# Nanobody edits against a Paenibacillus AraC/XylS-type domain

A tryptophan in one of the target's helices stands out at this site, its broad ring sitting next in sequence to a charged arginine. The target is an HTH araC/xylS-type domain-containing protein from an unclassified Paenibacillus, possibly just one domain of it, and the binder is a nanobody. All structures and outcomes here are computed predictions about the interface, not measurements.

Target sequence: MFETIAEEARNQLLHGRTFADQVYKWVTRCMPSSFPSVKDAASNFNVSVRTLQSNLKQEQATYNQLFNKARMEFAVHYLKIPHFTVGEIAYLLQFSEPSAFQSAFKRWTGLPPGQFRETCRYKQRGVPYNK

Starting nanobody: QVQLVESGGGLVQAGGSLRLSCAASGATLGINTMTWFRQAPGKEREFVAAVTLIGGVTTYLPSVKGRFTISRDNAKNTVYLQMSSLKPEDTAVYYCGGRENFDNPRSDSGVYWGQGTQVTVSS

A model of the two together, with the target as the first chain:
Amino acid sequence: MFETIAEEARNQLLHGRTFADQVYKWVTRCMPSSFPSVKDAASNFNVSVRTLQSNLKQEQATYNQLFNKARMEFAVHYLKIPHFTVGEIAYLLQFSEPSAFQSAFKRWTGLPPGQFRETCRYKQRGVPYNK
Amino acid sequence: QVQLVESGGGLVQAGGSLRLSCAASGATLGINTMTWFRQAPGKEREFVAAVTLIGGVTTYLPSVKGRFTISRDNAKNTVYLQMSSLKPEDTAVYYCGGRENFDNPRSDSGVYWGQGTQVTVSS
């Protein structure tokens, strides 16, 4: 009786609004101090890796998608800071090389990182972006 | 699944303004680009504007650039289309779309769609 109620409450926490949202928020809190693997995520949520992946798939998500989404949010933050180079940001976010970062960033935002940064500088100066 | 709900359409005189909203709910973490398309009677669906949910990068149909502004509120899972200086040729049903990536924003392939909201601009 009491354990069934506790299991239902635990299941509601895991499947509450969305399990994928909970995983994404947790990954975002880990970064940039750590870059958790799918095994780390499974351990945090007290499930097997297979169960984590299955739960995410039911929500049409993958751990890699959530992980990369978090990395790209931090990339946007770092690009707004004037003294970080694109190469330094790639390293800070654990890309194997700057070209991998540039390709991923363009896929997620539609612009290469350098061009994105220039767009931010135009907005800060109050000049309309026309290029 | 993903649900997209448009609102804010209506009748407005030429030169007027409207603000369209598109609220997203459900399995939205797979959506990273939000789009507006429109379709006038007897015409093909036409791309209007897009914004990436990471980075806020925007793209516009040339004929609406400078008049329409797309924006996002990620906390509310909502995207807006502020339409100003409206013209009779802007009359259409406006559809909100969601897609995984910013690949080929003019394509209607791989897009989740709302039911649309009517915008009518009288002369």
């Amino acid at each position: 009786m009491f354990e069934t109620i506790a299991e239902e409450a635990r299941n509601q926490l895991l499947h509450g609004r969305t399990f994928a949202d909970q995983v994404y928020k947790w990954v975002t809190r880990c970064m940039p101090s750590s870059f958790p693997s799918v095994k780390d995520a499974a351990s945090n949520f007290n499930v097997s890796v297979r169960t984590l992946q299955s739960n995410l798939k039911q929500e049409q998500a993958t751990y890699n998608q959530l992980f990369n989404k978090a990395r790209m949010e931090f990339a946007v933050h770092y690009l707004k800071i004037p003294h970080f180079t694109v190469g330094e940001i790639a390293y800070l976010l654990q890309f194997s090389e700057p070209s991998a970062f540039q390709s991923a960033f363009k896929r997620w935002t539609g612009l290469p990182p350098g061009q994105f940064r220039e767009t931010c500088r135009y907005k800060q100066r109050g000049v309309p972006y026309n290029k | 699944q993903v649900q997209l709900v448009e609102s804010g359409g209506g009748l407005v005189q030429a030169g007027g303004s409207l603000r369209l909203s598109c609220a997203a709910s459900g399995a939205t973490l797979g959506i990273n680009t939000m789009t507006w398309f429109r379709q006038a009677p007897g015409k093909e669906r036409e791309f209007v504007a897009a914004v990436t949910l990471i980075g806020g990068v925007t793209t516009y149909l040339p004929s609406v650039k400078g008049r329409f502004t797309i924006s996002r509120d990620n906390a509310k899972n909502t995207v807006y289309l502020q339409m100003s200086s409206l013209k009779p040729e802007d009359t259409a049903v406006y559809y909100c779309g969601g897609r995984e990536n910013f690949d080929n924003p003019r394509s209607d392939s791989g897009v989740y769609w709302g039911q649309g909201t009517q915008v009518t601009v009288s002369s």

Numbering is sequential along each chain, with no antibody scheme. The tryptophan is target Trp108, which the nanobody initially meets with Asn32 in CDR1 and Ile54 in CDR2, while CDR3 lies against the residues flanking it. Each design is made from and compared with the reference, the best design so far, beginning with the starting nanobody.

## 1. Thr52 to Ile

Editing Thr52 to Ile in CDR2 makes predicted affinity fall. Both side chains rest against target Thr109, but in the variant, binder Val57 loses that threonine and binder Phe102 loses both it and target Gly110. The larger isoleucine may crowd out its neighbours.

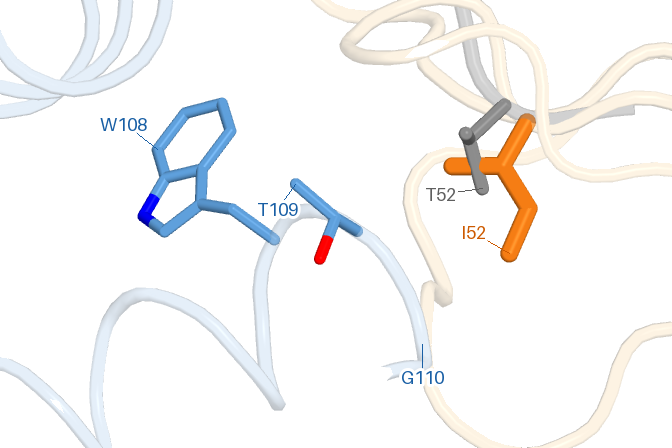
Thr52 to Ile near target Trp108, Thr109 and Gly110, with the old side chain gray, the new one orange and target residues blue. In every panel, a dashed line is a polar contact in that particular model; some don't hold up in repeat predictions, and the text doesn't count them.

## 2. Leu29 to Ser, Ile54 to Tyr, Gly55 to Phe

With Leu29 to Ser, Ile54 to Tyr and Gly55 to Phe, predicted affinity falls sharply, and no reliable complex emerges. In the reference, Leu29 of CDR1 nestles among target Ala20, Asp21, Tyr24 and Leu66. In CDR2, Ile54 lies against target Lys69, Met72, Glu73 and Trp108, while Gly55 grazes Val76 and Phe116. Lost packing in CDR1 and crowding in CDR2 are both plausible causes.

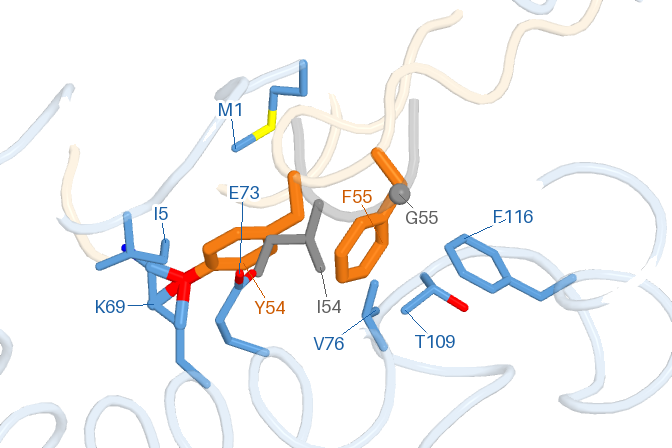
Ile54 to Tyr and Gly55 to Phe near target Lys69, Glu73, Val76 and Phe116.

## 3. Leu29 to Arg, Ile54 to Thr, Val57 to Ile

Leu29 to Arg, Ile54 to Thr and Val57 to Ile together bring a steep fall in predicted affinity, leaving the binder's placement uncertain. The first two make well-packed hydrophobic positions charged or polar. The third enlarges a CDR2 residue that sits against target Thr109, Leu111 and Phe116. Their effects cannot be separated.

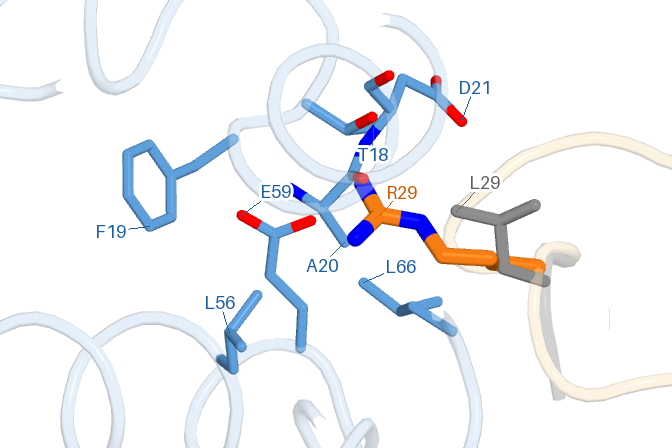
Leu29 to Arg, laid onto the reference pose, near target Ala20, Asp21, Glu59 and Leu66.

## 4. Asn32 to Tyr

For Asn32 to Tyr, predicted affinity falls a long way, with no trustworthy pose. The asparagine hydrogen-bonds to target Lys69 and fits against Trp108. A tyrosine ring is probably too large for that space.

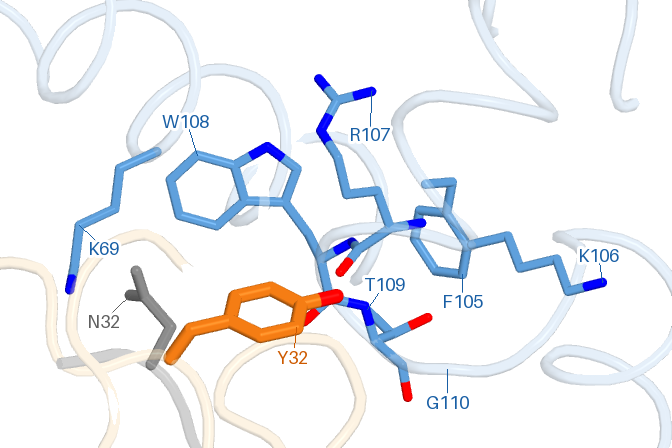
Asn32 to Tyr, laid onto the reference pose, near target Lys69, Arg107 and Trp108.

## 5. Asn101 to Glu

Asn101 to Glu in CDR3 sends predicted affinity far down, and the complex cannot be modelled with confidence. Asn101 leans on target Arg107, so glutamate might seem a natural salt-bridge partner. The contacts do not explain the loss, but an opposite charge nearby is evidently no guarantee of a gain.

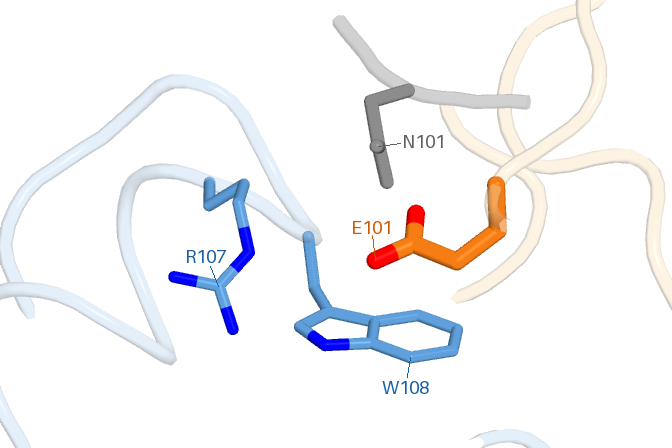
Asn101 to Glu, laid onto the reference pose, beside target Arg107 and Trp108.

## 6. Val57 to Phe

When Val57 is edited to Phe, predicted affinity falls. The ring keeps target Leu111 and reaches Gly110, but gives up Thr109 and Phe116. Over in CDR1, the backbone of Leu29 loses its hydrogen bond to target Lys69, suggesting that the extra bulk shifts the binder.

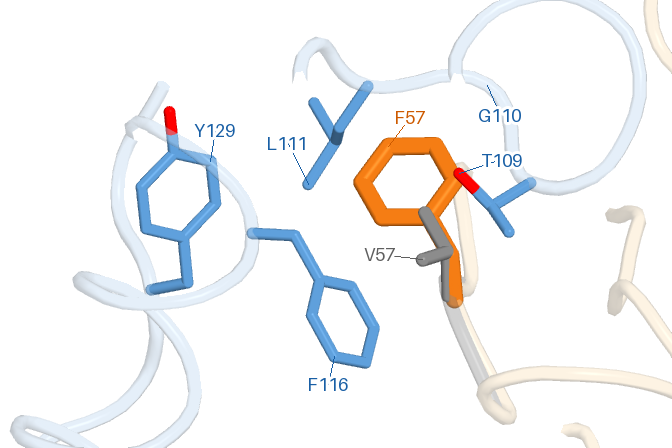
Val57 to Phe near target Thr109, Gly110, Leu111 and Phe116.

## 7. Leu29 to Ser

On its own, Leu29 to Ser lowers predicted affinity, though less than the combination in design 2. Serine hydrogen-bonds to target Asp21 and keeps the backbone bond to Lys69, but the leucine's packing is gone. Binder Asn32 also switches its hydrogen bond from target Lys69 to the Trp108 backbone. A new polar bond apparently cannot repay the lost hydrophobic contact.

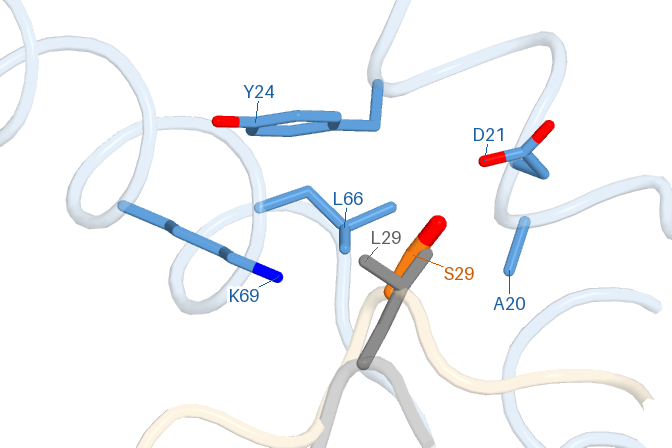
Leu29 to Ser among target Ala20, Asp21, Tyr24, Leu66 and Lys69.

## 8. Leu29 to Met, Val57 to Phe, Asn101 to Ala

Combining Leu29 to Met, Val57 to Phe and Asn101 to Ala cuts predicted affinity heavily and yields no dependable pose. Methionine keeps position 29 hydrophobic but is more flexible, and alanine offers target Arg107 less surface. Val57 to Phe alone costs less, so one or both of the other edits probably add to the loss.

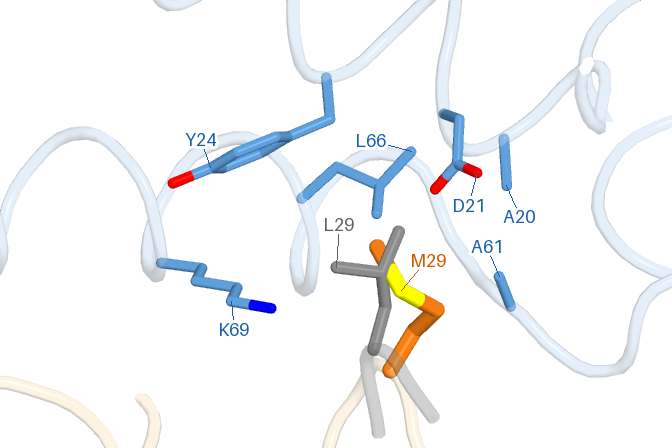
Leu29 to Met among target Ala20, Asp21, Tyr24, Ala61, Leu66 and Lys69.

## 9. Leu29 to Pro

Leu29 to Pro produces a large fall in predicted affinity, with the binding pose unresolved. Proline lacks leucine's reach toward target Tyr24 and Leu66. It also constrains the backbone, which may distort CDR1 just where it bonds to target Lys69.

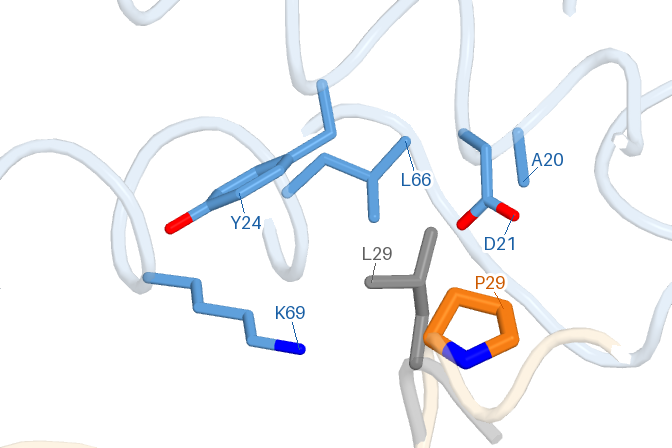
Leu29 to Pro near target Ala20, Asp21, Tyr24, Leu66 and Lys69.

## 10. Phe102 to Leu

After Phe102 to Leu in CDR3, predicted affinity falls. Phenylalanine covers target Thr109 and Gly110, whereas leucine keeps Gly110 and trades Thr109 for Arg107 and Trp108. Binder Asn101 loses target Arg107, and both CDR1 hydrogen bonds to target Lys69 disappear. A flat ring may seat this loop better than a branched chain.

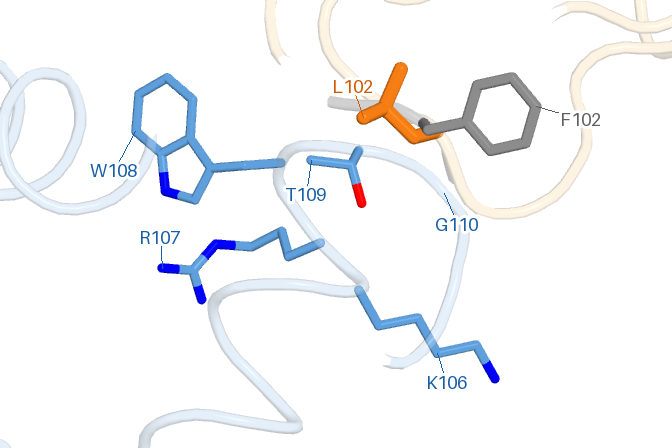
Phe102 to Leu beside target Arg107, Trp108, Thr109 and Gly110.

## 11. Gly26 to Asp, Gly55 to Gln, Tyr112 to Phe

Under Gly26 to Asp, Gly55 to Gln and Tyr112 to Phe, predicted affinity falls steeply, and no convincing complex forms. Gly26 in CDR1 has no steady target contact, Gly55 is marginal, and Tyr112 in CDR3 only brushes target Gln60. These contacts explain little, though the loops may need the backbone freedom of glycine.

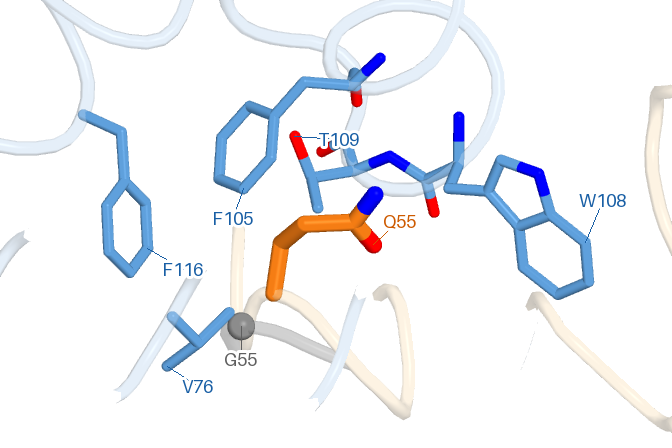
Gly55 to Gln, laid onto the reference pose, near target Val76, Thr109 and Phe116.

## 12. Leu29 to Trp, Asn101 to Phe, Phe102 to His

With Leu29 to Trp, Asn101 to Phe and Phe102 to His, predicted affinity rises, and this design becomes the reference. Trp29 keeps the leucine's packing partners and extends to target Ala61 and Lys69, though the backbone bond to Lys69 is lost. Phe101 lies against target Trp108 as well as Arg107. His102 still covers target Thr109 and Gly110, and its backbone now hydrogen-bonds to that of Arg107. Binder Asn32 exchanges its bond to target Lys69 for one to the Trp108 backbone.

Aromatic rings suit such surroundings, since they can pack on other rings and along lysine and arginine side chains. Broader packing is a likely reason for the gain, but no single edit can be credited.

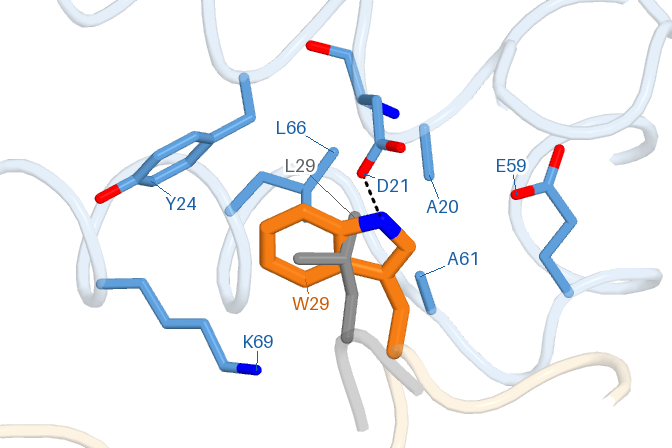
Leu29 to Trp among target Ala20, Asp21, Tyr24, Ala61, Leu66 and Lys69.

## 13. Ala27 to Arg, Gly55 to Asn, Tyr112 to Phe

Ala27 to Arg, Gly55 to Asn and Tyr112 to Phe drop predicted affinity far below the new reference, without a credible pose. Ala27 in CDR1 skims target Glu59 and Gln60, and Gly55 remains marginal. Tyr112 now hydrogen-bonds to target Gln60, and phenylalanine lacks the hydroxyl that could supply such a bond. Any of these edits could be responsible.

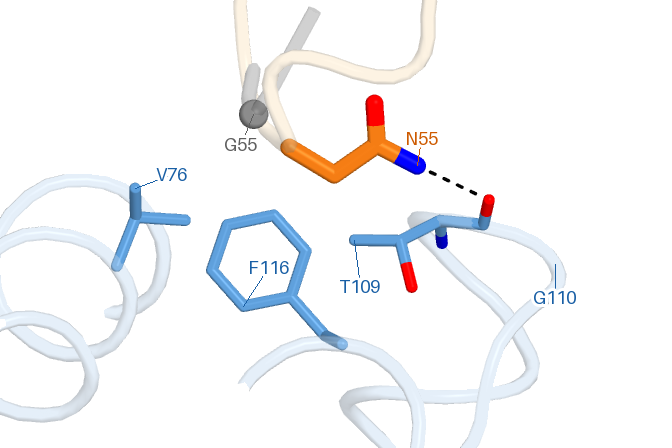
Gly55 to Asn near target Val76, Thr109, Gly110 and Phe116.

## 14. Val111 to Ile

Editing the binder's Val111 to Ile in CDR3 raises predicted affinity, and the reference moves to this design, keeping the edits of design 12. Neither side chain steadily touches the target, so contacts do not account for the gain. Isoleucine may support the loop's shape from within.

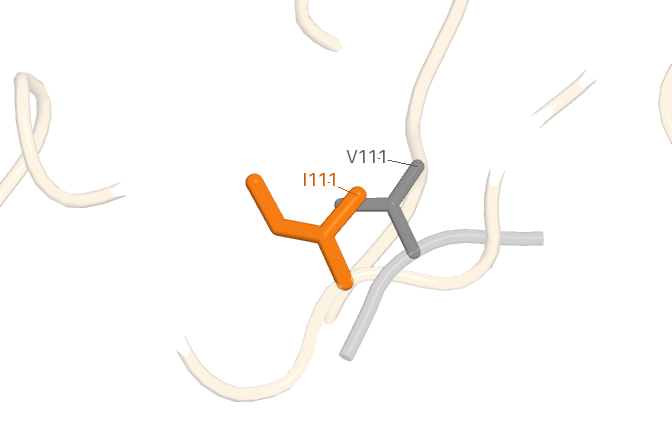
Val111 to Ile, with no target residue close enough to be drawn.

## 15. Ala27 to Lys

With Ala27 to Lys, predicted affinity falls greatly, and the binder has no well-defined placement. The reference alanine rests against target Gln60. A long, positive side chain may fit poorly here despite target Glu59 nearby, which would also be consistent with the arginine in design 13.

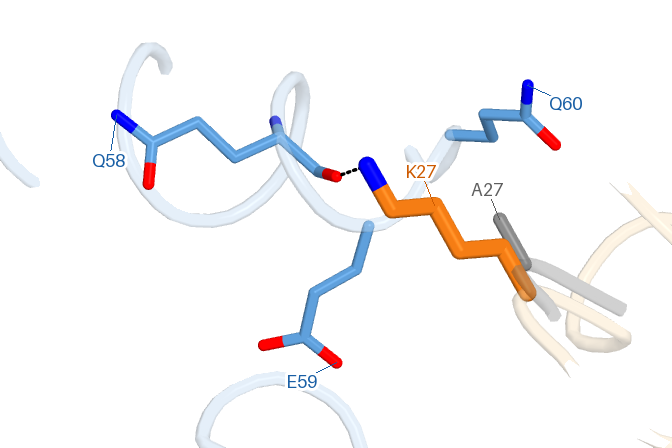
Ala27 to Lys beside target Gln58, Glu59 and Gln60.

## What this target wants from a binder

Design 14 is the best overall, carrying Leu29 to Trp, Asn101 to Phe, Phe102 to His and Val111 to Ile. Its predicted affinity is far above the start's, and its modelled interface is moderately confident.

Final nanobody: QVQLVESGGGLVQAGGSLRLSCAASGATWGINTMTWFRQAPGKEREFVAAVTLIGGVTTYLPSVKGRFTISRDNAKNTVYLQMSSLKPEDTAVYYCGGREFHDNPRSDSGIYWGQGTQVTVSS

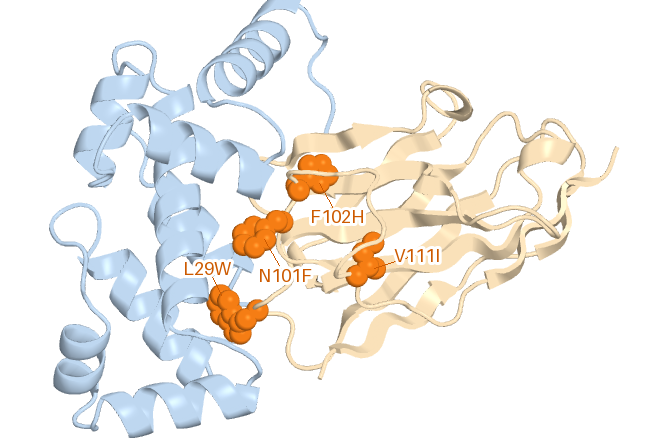
The final complex, with the target pale blue, the binder pale orange and side chains that differ from the start as orange spheres.

The predictions favor a large hydrophobic side chain at binder position 29, where tryptophan spreads across target Tyr24, Leu66 and Lys69 and finally also hydrogen-bonds to Asp21. Around target Trp108, they favor a compact, polar Asn32 bonded to its backbone and a hydrophobic Ile54 beside it, although position 54 is never edited alone. A small Val57 suits target Leu111 and Phe116.

In CDR3, they favor rings at 101 and 102, a preference seen only together with Trp29. These cover target Arg107 to Thr109, while the backbones of binder His102 and Asp103 bond to that of Arg107. Isoleucine is preferred at binder position 111, away from the target.

The predictions weigh against serine or proline at 29, leucine at 102, and added bulk at 32, 52 or 57. Replacing Gly55 or Tyr112 is suspect, though tried only in combinations. Charges placed near an apparent partner, as with lysine at 27 and glutamate at 101, are also best avoided.